A phenylalanine sits on a helix near the start of the methylglyoxal synthase sequence studied here, and the 66-residue starting minibinder gathered aromatic side chains around it. Beside that helix, the binder's first strand lay between two strands of the target, pairing with both through backbone hydrogen bonds.

Target: MVAFAREHVAFLKTCHIVATGTTGQMILDACPELSIRRLKSGPLGGDQQIGALISEGAIDALIFFVDPLSALPHDVDVKALTRLAIVYDIPMALNRATAKAVLRSQTT

Starting binder: GESLLLEFPYKTKEEMVRYLAERAKRRGKIDLKEIWKFFSQIYDDEDEIREMFERYIEVAKAVMNN

All the structures and binding effects described here were computed, not measured. Each round made one or two changes to the working design, the best binder up to that point, and was judged against it.

## Round 1: Y19R

Y19, in the binder's first helix, rested against target T14. Arginine in its place brought a large predicted loss, and the complex could no longer be modelled reliably. A flexible, charged chain was probably a poor substitute for a flat ring covering threonine, and the ring may also have supported the binder's own fold.

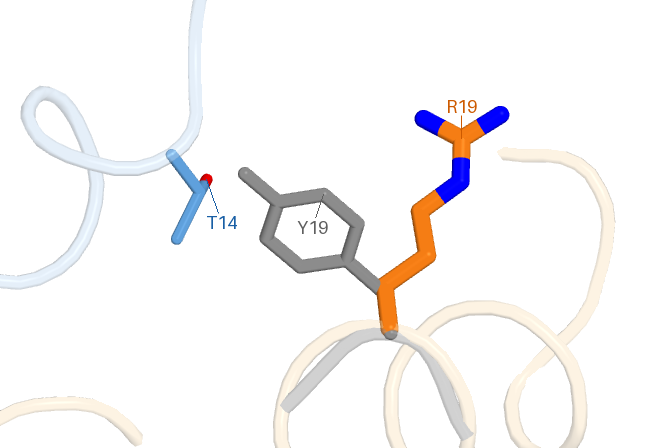
Y19R overlaid on the working design's pose near target T14, with the old side chain gray, the new one orange and target residues blue. Each close-up shows one of several predicted models, with close polar atoms joined by dashes; the text follows the consensus of the predictions, so the two can differ.

## Round 2: L5K

Binder L5 paired its backbone with target V18, while its side chain met I50, I59 and L62. With lysine, predicted binding was weaker and the binder's placement became uncertain. Those neighbors are all hydrophobic, so the likely cost was pulling a charge out of water with nothing to balance it.

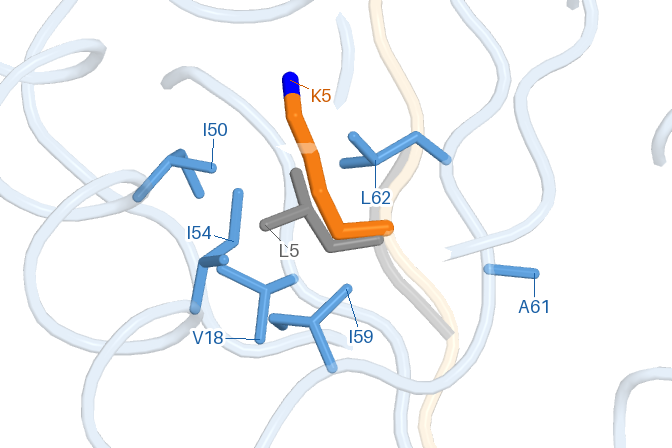
L5K among target V18, I50, I59 and L62.

## Round 3: E2T+L5K

The same lysine was combined with threonine at binder E2, which had touched target M1, hydrogen-bonded to its backbone and paired with F65. The pair was predicted to be deleterious. Again no dependable structure emerged. Since L5K had done this alone, little could be learned about threonine except that it offered no rescue.

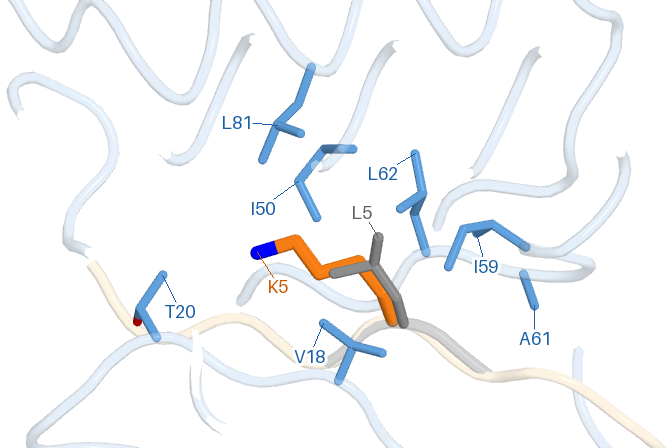
L5K near target V18, I50, I59 and L62.

## Round 4: R23K

R23, in the binder's first helix, only grazed target K13 and T14. Exchanging it for lysine was expected to hurt. The new side chain kept the charge and still brushed K13, and such faint contacts did not explain the loss.

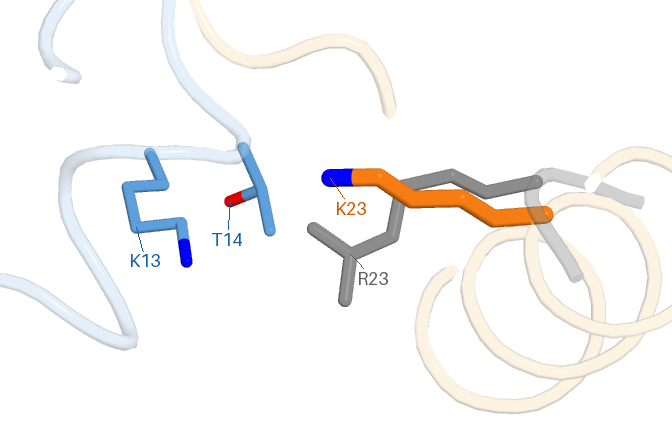
R23K beside target K13 and T14.

## Round 5: L20S

Binder L20, on the same helix, had just a glancing contact with target T14. Predicted binding was far weaker with serine, and the model found no convincing arrangement for the complex. Leucine may have mattered mostly inside the binder, where a small polar replacement would leave a gap.

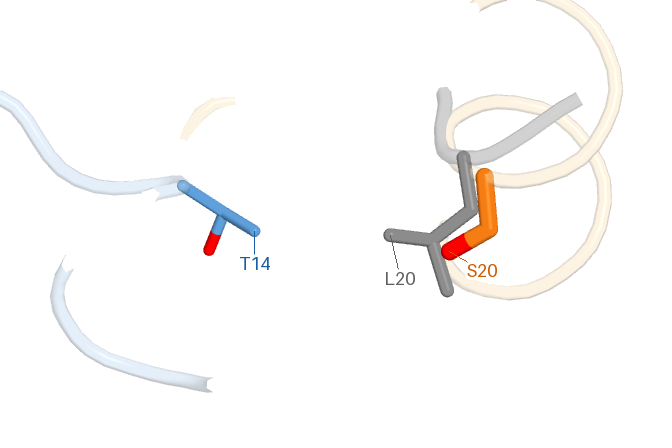
L20S near target T14.

## Round 6: K13R+L20H

This round put histidine at binder L20 and arginine at binder K13, which had leaned on target T107. The result was a predicted loss. H20 still skimmed T14. R13 reached T108 and hydrogen-bonded to the backbone of T107, but also brought its positive charge close to target R104. That repulsion or poorer packing at position 20 could have been responsible.

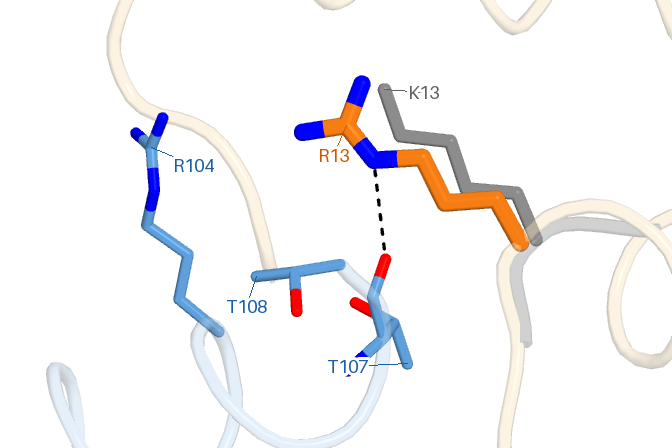
K13R with target R104, T107 and T108.

## Round 7: L6W+F8N

Binder L6 touched target L12 and I17 and paired with the backbone of D60 and A61. F8, in the following loop, contacted target F11, C15, D60, A61, L103 and Q106. Together, tryptophan and asparagine were predicted to be strongly deleterious, leaving the binding mode unresolved. Tryptophan may have crowded the strand, or asparagine may have been too polar for its surroundings.

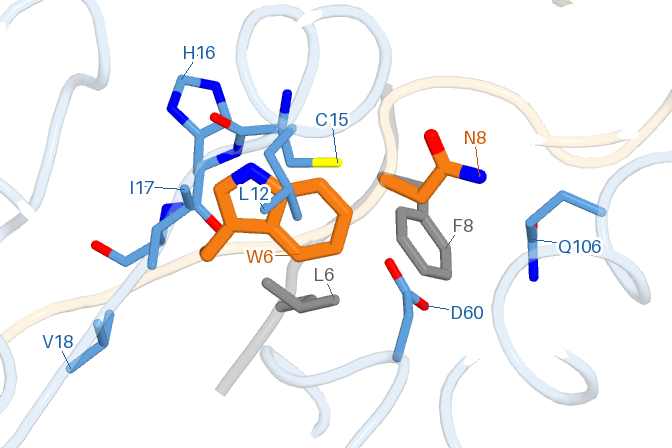
L6W+F8N overlaid on the working design's pose, near target L12, C15, I17, D60 and Q106.

## Round 8: S3I

Serine at position 3 of the binder's strand touched only target F64. Isoleucine gave a predicted gain and entered the working design. It kept F64 and added T20, I50 and L81, apparently filling a largely hydrophobic hollow that serine had left open. Its branched shape also suits a strand.

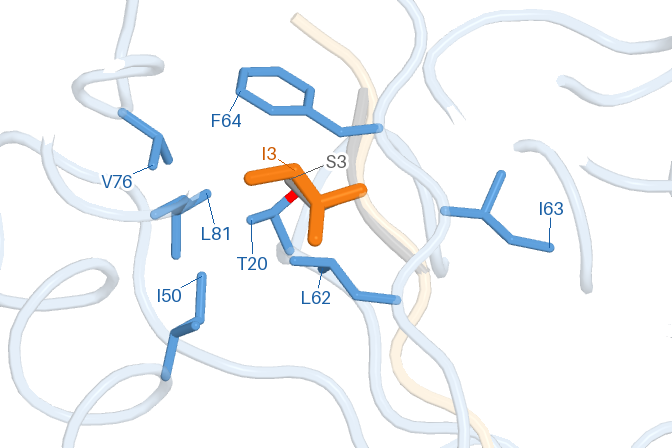
S3I among target T20, I50, F64 and L81.

## Round 9: I3V

Valine shortened the new binder I3, with its contacts to target T20, I50, F64 and L81, by one carbon. This was predicted to be neutral, and isoleucine stayed. V3 held T20 and F64 but fell short of I50 and L81, suggesting that a compact, branched side chain mattered more than the extra reach.

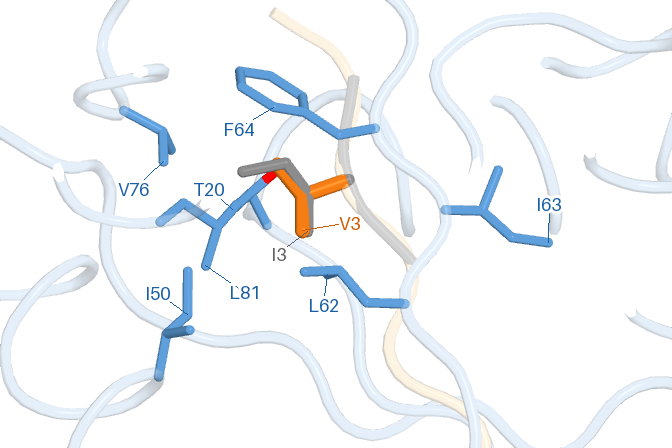
I3V with target T20, I50, F64 and L81.

## Round 10: I3Y+R27G

Tyrosine went into the same hollow, while glycine replaced binder R27, a helix residue close to the like charge of target K13. Predicted binding came out weaker. Y3 met T20, I50 and F64 but not L81, binder L5 lost side-chain contact with V18, and G27 had no consistent partner. The ring may have been too bulky, or glycine may have loosened the helix.

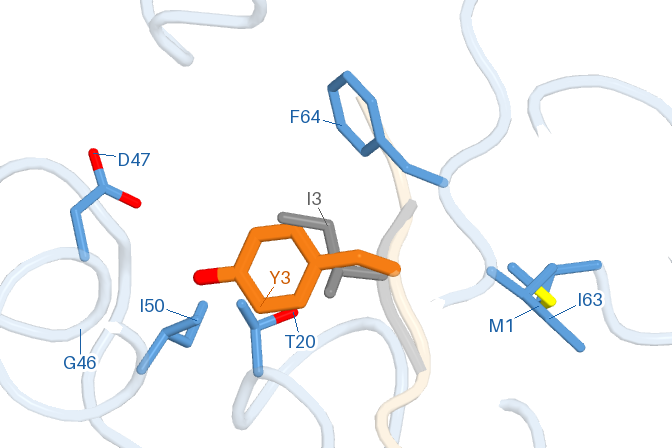
I3Y near target T20, I50 and F64.

## Round 11: E2K

Binder E2 lay against target M1 and T23, hydrogen-bonded to the M1 backbone and paired with F65. Reversing its charge produced a large predicted loss. K2 kept those neighbors but not the bond to M1, and farther away binder Y10 and I42 lost touch with target T107 and R104, respectively. A positive charge may have been unwelcome so near the target chain's amino terminus.

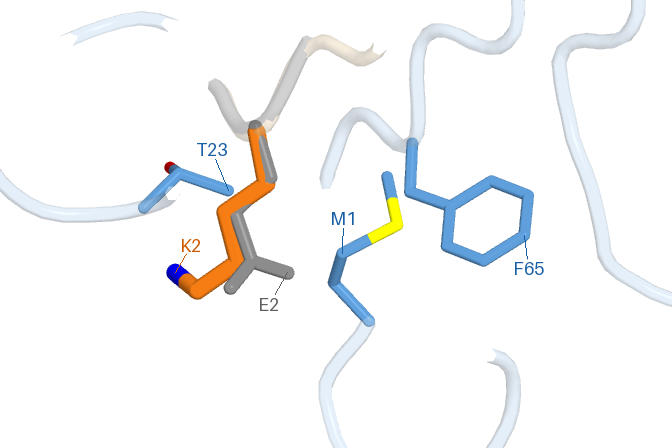
E2K beside target M1, T23 and F65.

## Round 12: Y10R+Q41M

Binder Y10 touched target F11, T14 and T107 and hydrogen-bonded to T14. Q41, in the binder's second helix, bonded to the target backbone from E7 to F11. Arginine and methionine at these positions were expected to hurt badly, and no trustworthy complex was obtained. Methionine cannot reproduce glutamine's side-chain bonds, and arginine removed a ring from beside F11, so either could have contributed.

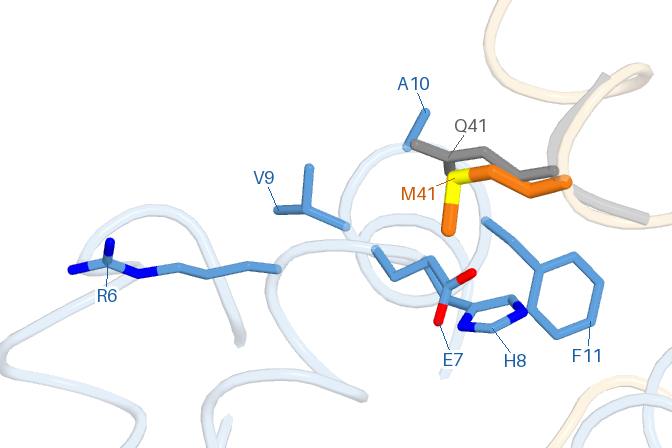
Q41M overlaid on the working design's pose, near target E7, H8, V9, A10 and F11.

## Round 13: E7K

Binder E7, at the end of the strand, touched target H16 and paired with its backbone. Lysine was predicted to be beneficial and was carried forward. K7 preserved the pairing, contacted A58 and formed a salt bridge with target D60. The gain plausibly came from offering that aspartate an opposite charge in place of a like one.

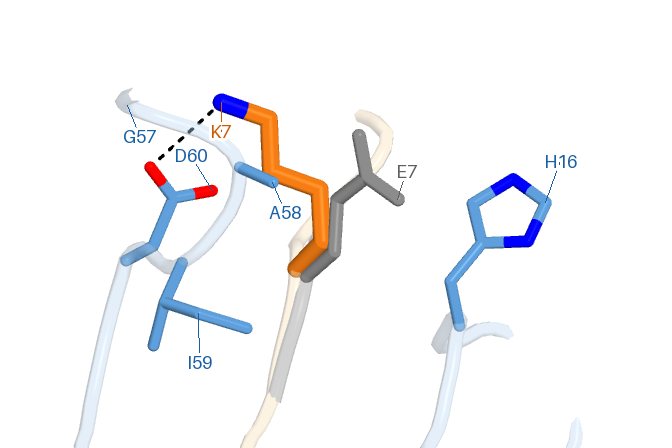
E7K with target H16, A58 and D60.

## Round 14: E2M+K37Q

Methionine replaced binder E2, the hydrogen-bond partner of target M1, and glutamine replaced binder K37, which sat against target A10. Predicted binding was about the same, so neither was kept. M2 gave up the bond to M1 but gained contact with M26, and Q37 still met A10. Unless the changes offset each other, this suggested that the trouble with E2K lay more in its positive charge than in the missing bond.

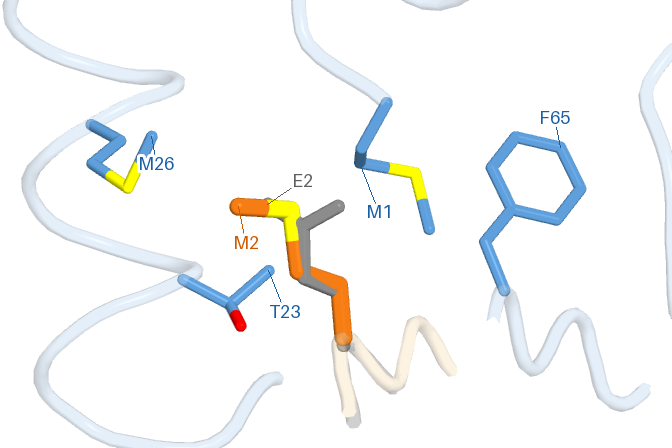
E2M among target M1, T23, M26 and F65.

## Round 15: L4M+F8P

Binder L4 contacted target M1, I17 and I63, and F8 spread across the patch running from target F11 to L103 and Q106. Methionine and proline together yielded a predicted gain, and both joined the working design. M4 additionally reached L12. P8 kept only C15, D60 and Q106, while binder K11 gained backbone pairing with target T108. Flexible methionine may have fitted better, or proline may have steadied the loop. Either way, the ring at position 8 was dispensable in this combination.

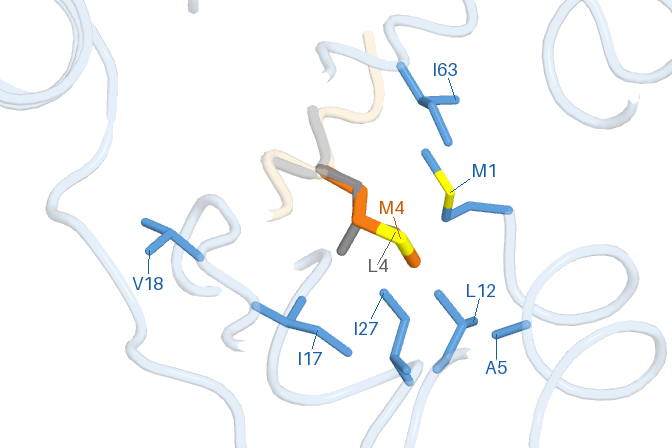
L4M with target M1, L12, I17 and I63.

## Round 16: L5A+Q41D

Alanine replaced binder L5, which lay against target V18, I50, I59 and L62, and aspartate replaced binder Q41, with its bonds to the target backbone from E7 to F11. The pair was expected to help and was adopted. A5 retained the V18 pairing and contact with I59, while binder I3 gained pairing with T20 and M4 reached target F4. D41 bonded to the backbone of H8, A10 and F11.

A smaller residue may have let the strand settle closer, and aspartate is well suited to accepting bonds from backbone amides near the start of a helix. Neither change was tested alone.

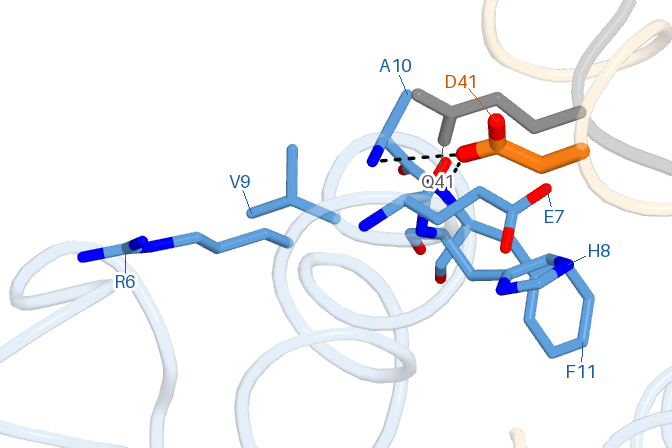
Q41D beside target H8, A10 and F11.

## Round 17: M4I+D44G

Binder M4, touching target M1, F4, L12 and I17, became isoleucine. Binder D44, a loop residue salt-bridged to target K100, became glycine. A large predicted loss followed, and the working design stood. I4 met M1, A19 and I63 but lost F4, L12 and I17, while G44 merely brushed R104. Early branching may have suited position 4 poorly, though the lost salt bridge or a floppier loop could equally have been the cause.

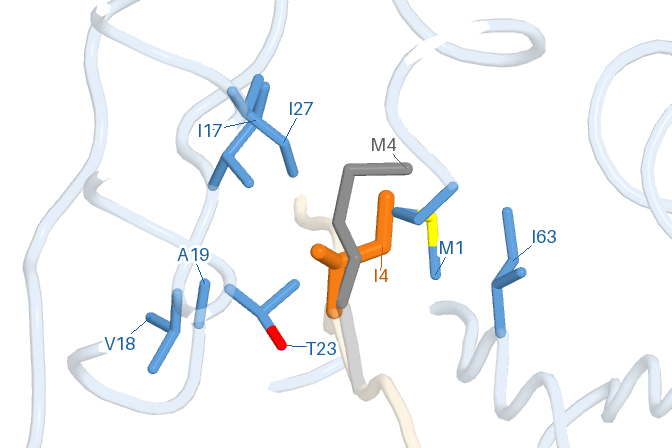
M4I near target M1, I17, A19 and I63.

## The final design

The best design overall came from round 16 and carried S3I+L4M+L5A+E7K+F8P+Q41D. Its predicted binding was far stronger than that of the starting binder, and its interface was modelled with confidence.

Final binder: GEIMALKPPYKTKEEMVRYLAERAKRRGKIDLKEIWKFFSDIYDDEDEIREMFERYIEVAKAVMNN

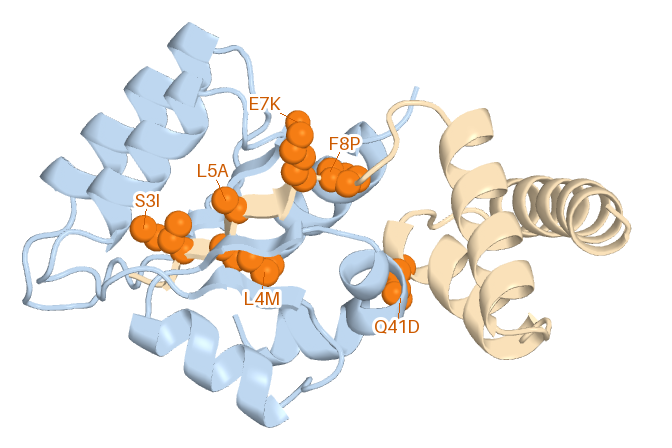
The final complex, with the target pale blue, the binder pale orange and side chains that differ from the start shown as orange spheres.

## What this target wants

The predictions favored a binder strand, positions 2 to 7, paired with the target backbone along H16 to T20 on one side and D60 to F65 on the other. They preferred isoleucine or valine at 3, near F64, and lysine at 7, opposite D60. Methionine at 4 with proline at 8, and alanine at 5 with aspartate at 41, were favored as pairs. Position 5 could be small and nonpolar, and both residues tolerated at 41 could hydrogen-bond to the target backbone at A10 and F11.

Around target F11 and T14, the best design retained the binder rings Y10, Y19 and F38, with L20 probably supporting the fold. It also kept the acidic binder residues E34, D44 and E48 opposite target K13, K100 and R104, though none was tested alone.

The predictions argued against lysine at binder positions 2, 5 and 23, arginine at 19 and serine at 20. Bulky rings at 3 or 6, arginine at 10, methionine at 41, isoleucine at 4 and glycine at 44 were also suspect, but appeared only in paired changes.